The target was a DUF2835 family protein from Shewanella.

Target sequence: MQQSNQVFQFPLNISYEDFLPYYRGQVTKVEVVDLAGRTLWISARHFRPFFTRSGIKAYFEMVVDSQGNLIQLNKI

Starting nanobody (VHH), numbered sequentially along the chain: QVQLQESGGGLEQPGGSLRLSCATSGVISRIKLMGWYRQAPGKQRELVATFFDSGRTTYADFVEGRFTISRDNAKNTVYLQMNGLRPEDTAVYYCHALIYQAELDDDGVYWGQGTQVTVSS

Modelled complex:
């Protein structure tokens, strides 16, 4: 019935030190709560391009397909 | 302080139209996006449409081309043109904005009080 994409907007605020295990490939999912109040578990690898010496502190827009596959993750 | 004020809600019949407006005021550095969420009784709030500073727009799939988000030349007011209204569009519509505040060197999310849209069944 639905073949629709879903769009989520959420903050991620994680320090440099706290993200290092994810960056080093001890990869787990990152738990976030979006602006609608929904809990999401997102593979940490998708956030690696945004990791800096300040960690990650940004808002993101994420688009997933009807099966939950990531289509796009953009920093706002 | 940044303030968002919605207007344009009301009662409409199926197939009808409404235009929502959201104006920003207060001390504003840079608006990175403005947009709309909605919340029906007993349901979670859900994203409807976003207008990015770049001019790009995104819509929830349930919009199905019926709604259009736009922004005025001053970039401080966004509109949601709602056509083809359905009873399931009944909700409180909330404007939101992501605004960078230079004084704080940080982004903040701001919400309006909401405007009720009711589409008769």
């Amino acid at each position: 019935m639905q073949q629709s994409n879903q769009v989520f907007q959420f903050p991620l605020n994680i320090s440099y030190e706290d993200f290092l295990p994810y960056y080093r490939g001890q990869v787990t999912k990152v738990e976030v709560v979006d602006l609608a109040g929904r809990t999401l578990w997102i593979s940490a690898r998708h956030f690696r391009p945004f990791f800096t010496r300040s960690g990650i502190k940004a808002y993101f827009e994420m688009v997933v397909d009807s099966q939950g596959n990531l289509i796009q993750l953009n920093k706002i | 302080q940044v303030q968002l004020q919605e207007s344009g809600g009301g009662l409409e019949q199926p197939g009808g139209s409404l235009r929502l407006s959201c104006a920003t005021s207060g001390v504003i550095s840079r608006i990175k996006l403005m947009g709309w969420y909605r919340q029906a009784p007993g349901k979670q709030r859900e994203l409807v449409a976003t207008f990015f500073d770049s001019g790009r727009t995104t819509y929830a799939d349930f919009v199905e081309g019926r709604f259009t988000i736009s922004r005025d030349n001053a970039k401080n007011t966004v509109y949601l043109q709602m056509n083809g209204l359905r009873p399931e569009d009944t909700a409180v519509y909330y404007c939101h904005a992501l605004i960078y505040q230079a004084e704080l060197d940080d982004d903040g999310v701001y919400w309006g009080q909401g405007t009720q849209v009711t589409v008769s069944s």

All structures and effects described here were computed, not measured, with each outcome coming from a comparison of predicted interfaces.

## Variant 1: R56I

R56I, in CDR2, ranked lower than the starting design. The arginine had only grazed target E61, yet with isoleucine the nanobody could not be placed reliably. A positive charge near that glutamate may have mattered more than the light contact suggested.

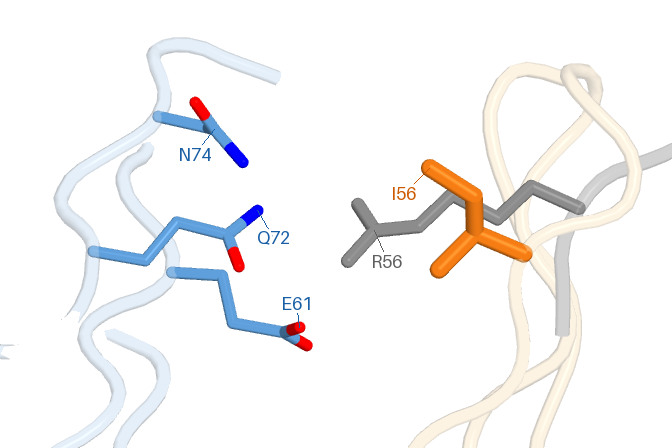
R56I near target E61, Q72 and N74, with the old side chain in gray, the new one in orange and target residues in blue. Only one of the repeated predictions is pictured each time, with dashes for its possible hydrogen bonds; the text goes by what most predictions agree on, which may be fewer bonds.

## Variant 2: L33A

The CDR1 mutation L33A came out ahead in the prediction and became the current lead. Leucine had rested against target I76, whereas alanine made no lasting contact. Elsewhere, binder T58 gained packing against target V7 and E61, so trimming the side chain may have let CDR2 settle closer to the target's strands.

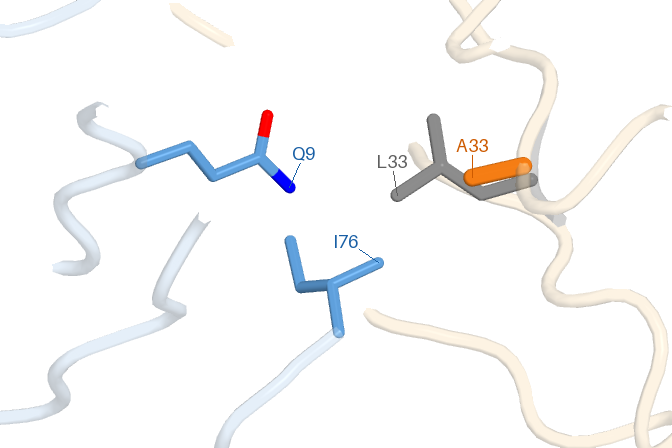
L33A with target Q9 and I76.

## Variant 3: L98D

L98D, in CDR3, was predicted to weaken binding greatly. Leucine had packed against target Y59 and I76, and the aspartate variant had no dependable binding mode. The likely cause was a short, charged group on a hydrophobic patch, where it would shed water without finding a compensating partner.

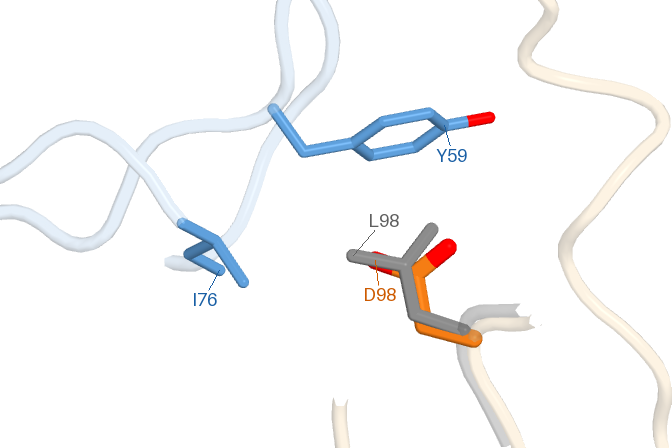
L98D overlaid on the current lead's pose, beside target Y59 and I76.

## Variant 4: T50L

With T50L in CDR2, the design ranked far lower than the current lead. Threonine had formed a hydrogen bond with target Q9, while leucine left the docking uncertain. Its side chain is bulkier and cannot form that bond, and either property could have been at fault.

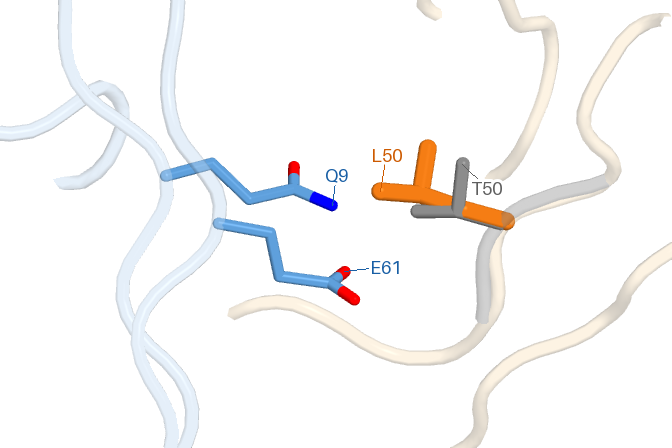
T50L superimposed on the current lead's pose, with target Q9 and E61.

## Variant 5: L98G/D106G

The CDR3 pair L98G/D106G came out far behind in the prediction. It removed both the leucine lying against target Y59 and I76 and the aspartate forming a salt bridge with target K57, and no convincing complex emerged. Glycines can also loosen a loop, but the loss could not be apportioned between the two mutations.

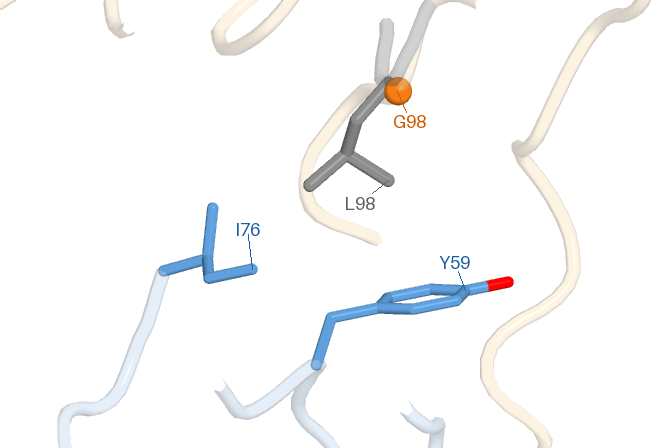
L98G laid over the current lead's pose, next to target Y59 and I76.

## Variant 6: T58R/D105H

T58R/D105H was predicted to strengthen binding, and both mutations joined L33A in the current lead. In CDR2, threonine had packed against target V7 and E61 and hydrogen-bonded to the latter. Arginine kept the packing, formed a salt bridge with that glutamate and reached target Q72 with a hydrogen bond.

In CDR3, binder D105 had lacked a stable contact, and histidine only brushed target K57. The contacts made arginine the more plausible contributor, since its long stem can pack while its tip pairs with an acid, but neither mutation was tested alone.

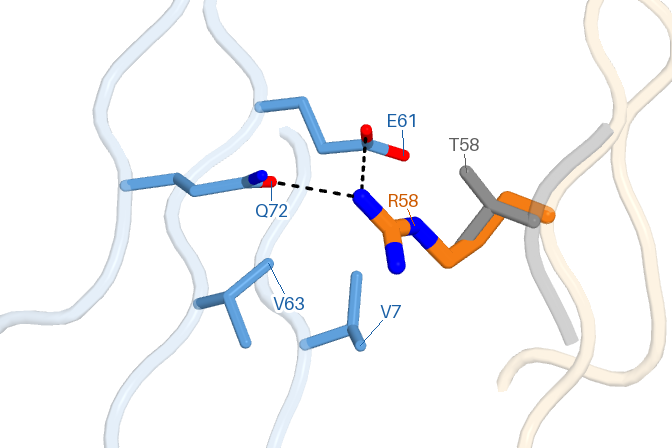
T58R among target V7, E61, V63 and Q72.

## Variant 7: D106E

D106E ranked lower than the current lead. Aspartate and glutamate at this CDR3 position both formed a salt bridge with target K57, so the contacts did not explain the drop. Possibly the longer, more flexible side chain was costlier to hold in place.

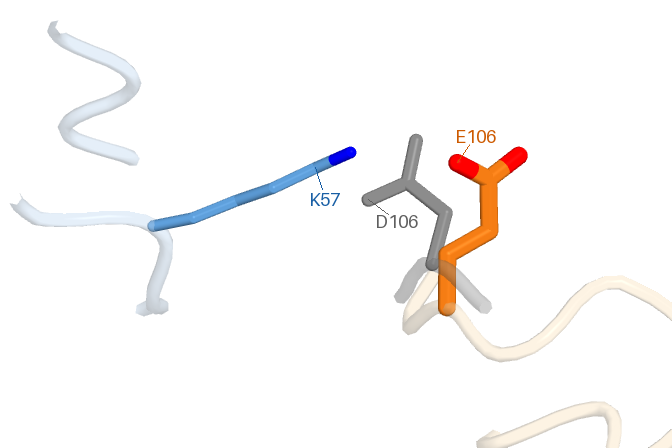
D106E beside target K57.

## Variant 8: F52L

The prediction put F52L, in CDR2, far behind. Phenylalanine had lain against target E61 and I76, and with leucine no trustworthy arrangement was found. Hydrophobicity alone was apparently insufficient, perhaps because leucine lacks the broad, flat face of the ring.

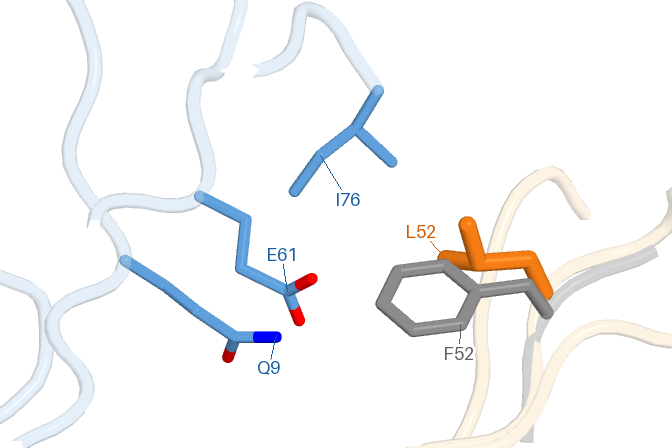
F52L with target Q9, E61 and I76.

## Variant 9: D106T

D106T was predicted to weaken binding. The salt bridge from CDR3 to target K57 gave way to a marginal contact from the neutral threonine. Together with D106E, this suggested that both the charge and the short reach of aspartate suited the position.

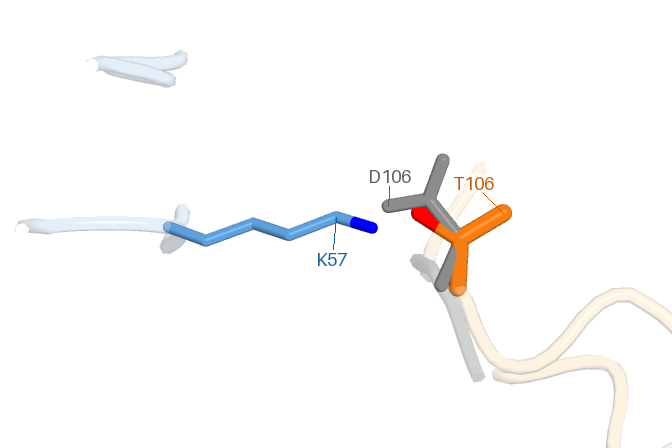
D106T next to target K57.

## Variant 10: T50N

T50N came out behind in the prediction. Asparagine preserved the hydrogen bond from CDR2 to target Q9, but the nanobody shifted. Binder F52 gained packing against target Q9, and binder D61 and D107 gained hydrogen bonds to target N5 and Y59, respectively.

In exchange, binder K32 lost its hydrogen bond to the backbone of target I76, and binder Y37 lost both its hydrogen bond to target Q9 and its packing against target L35. Keeping the local bond with a differently shaped side chain seemed to come at the expense of the wider fit.

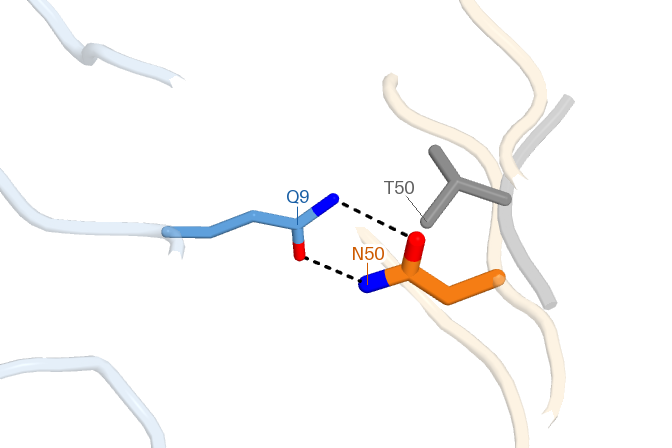
T50N and target Q9.

## Variant 11: L98I

L98I ranked about level with the current lead and was not carried forward. Isoleucine packed against target Y59 and I76 as leucine had. This CDR3 site appeared to tolerate different branching when size and hydrophobicity were preserved.

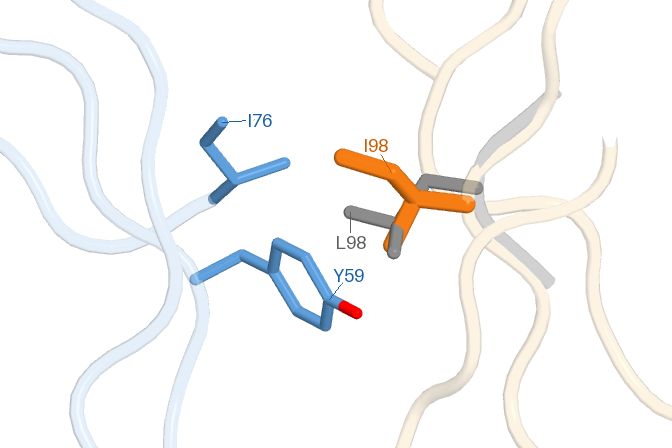
L98I alongside target Y59 and I76.

## Variant 12: L98V

A large drop in rank followed L98V. Valine still contacted target Y59 and I76, although Q44 in the binder's framework lost a hydrogen bond to the backbone of target A36. Being one carbon smaller than leucine or isoleucine, valine may have filled the site less well, but the contacts only partly accounted for so large an effect.

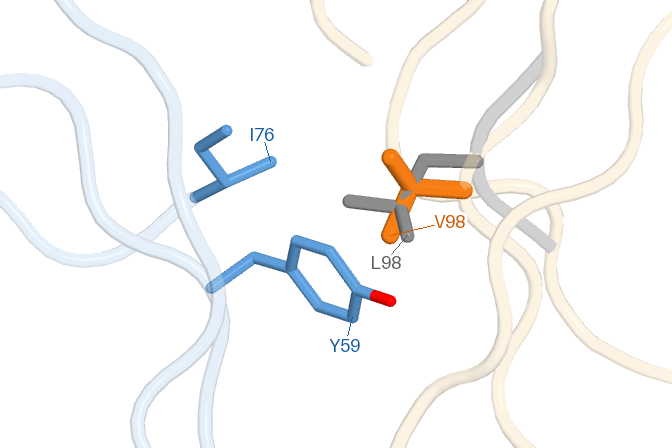
L98V with target Y59 and I76.

## Variant 13: R56K/L98H

R56K/L98H ranked lower than the current lead. In that lead, binder R56 formed a salt bridge with target E61, whereas lysine merely skimmed target Q72 and N74. A positive charge alone thus did not preserve the pairing. In CDR3, histidine retained leucine's packing against target Y59 and I76, though with a more polar surface. Either mutation, or both, could have caused the decline.

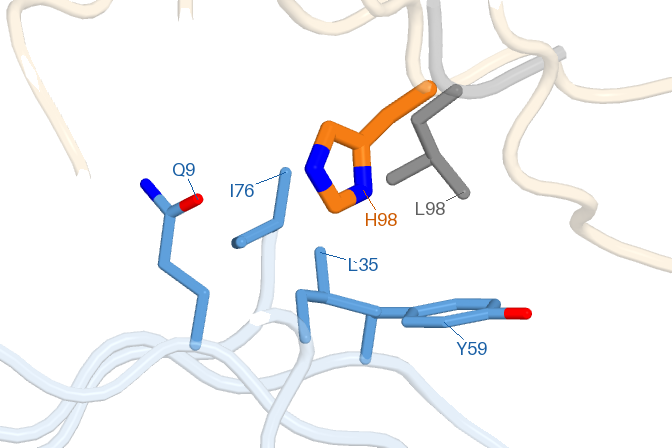
L98H among target Q9, L35, Y59 and I76.

## Variant 14: R56H/D106E

R56H/D106E was predicted to weaken binding sharply. The original residues had formed salt bridges with target E61 and K57, respectively, and the variant could not be docked with confidence. D106E alone had kept its bridge and cost less, which implied that R56H added to the damage. Histidine is shorter than arginine and mostly uncharged, making it a poorer partner for glutamate.

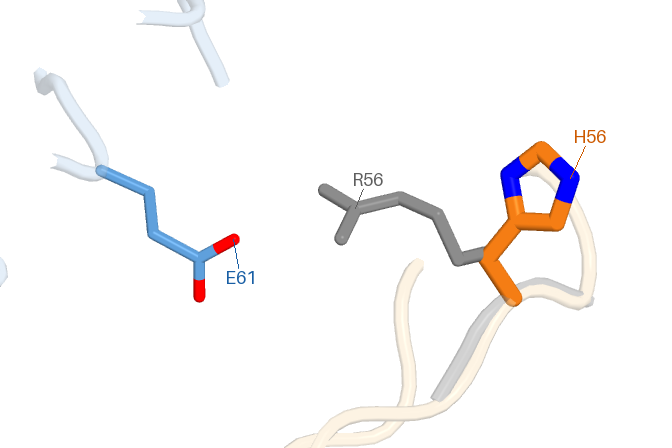
R56H overlaid on the current lead's pose, near target E61.

## Variant 15: F52D

F52D came out far behind in the prediction. The CDR2 ring that had packed against target E61 and I76 was gone, and the nanobody's position became uncertain. As with F52L, losing the aromatic surface was a likely cause, and aspartate may also have repelled the target's glutamate.

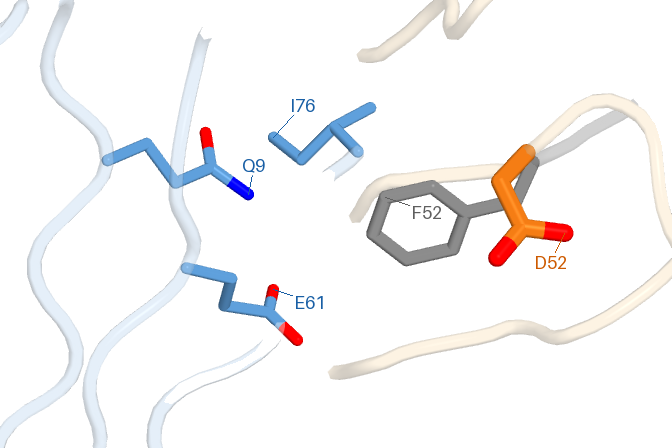
F52D superimposed on the current lead's pose, with target Q9, E61 and I76.

## Variant 16: D107T

D107T, in CDR3, ranked higher and became the current lead. Aspartate had packed only against target Y59. Threonine kept that contact, added packing against target N13 and A58, and hydrogen-bonded to the same asparagine. Its hydroxyl and methyl groups probably suited this partly polar, partly nonpolar surface better than a carboxylate did. Binder K32 also gained packing against target Y59 and I76, while binder L98 lost its packing against target I76.

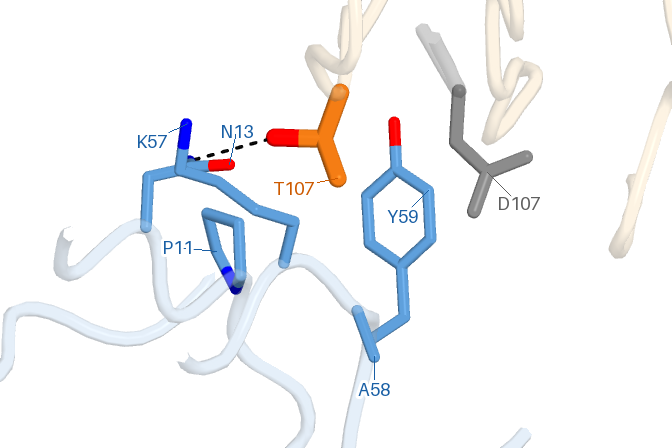
D107T amid target P11, N13, K57, A58 and Y59.

## The final design

The best design carried L33A/T58R/D105H/D107T. It ranked far higher than the starting nanobody, and its interface was predicted with moderate confidence.

Final sequence: QVQLQESGGGLEQPGGSLRLSCATSGVISRIKAMGWYRQAPGKQRELVATFFDSGRTRYADFVEGRFTISRDNAKNTVYLQMNGLRPEDTAVYYCHALIYQAELHDTGVYWGQGTQVTVSS

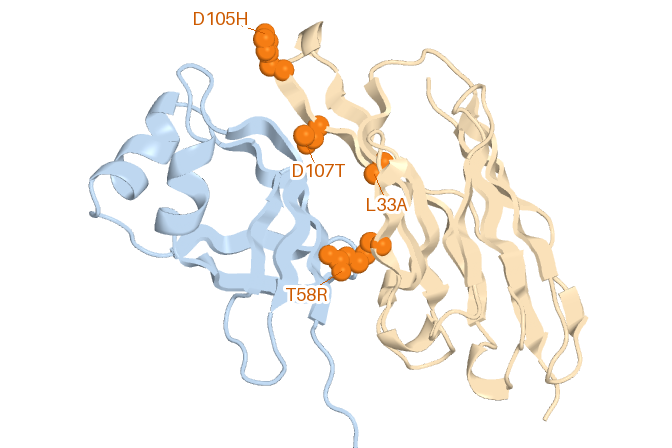
The whole final complex, with the target in pale blue, the binder in pale orange and side chains that differ from the start as orange spheres.

## What the predictions favored

Around target Y59, the predictions favored a hydrophobic side chain of leucine's size at binder position 98, with isoleucine an equal substitute, and threonine over aspartate at 107. Binder K32 and V109 also packed against this tyrosine, and the backbones of binder I99 and G108 hydrogen-bonded to it. Near target I76, the preference was for phenylalanine at binder position 52 and a small alanine at 33.

The favored polar partners on the binder were T50 for target Q9, D106 for target K57, and arginines at 56 and 58 for target E61. R58 was only tested together with H105, and the D106 salt bridge was not among the final design's contacts. The binder's framework supplied the rest and was never varied: Y37, Q44, R45 and W111 met the target's L35 to R38 segment, while Y37 and L47 reached target Q9.

The predictions argued against shrinking or charging binder position 98, removing the ring at 52, enlarging T50 or replacing R56. Even conservative mutations such as D106E and L98V ranked lower with their own contacts intact, so side-chain length and shape appeared to matter alongside chemical class.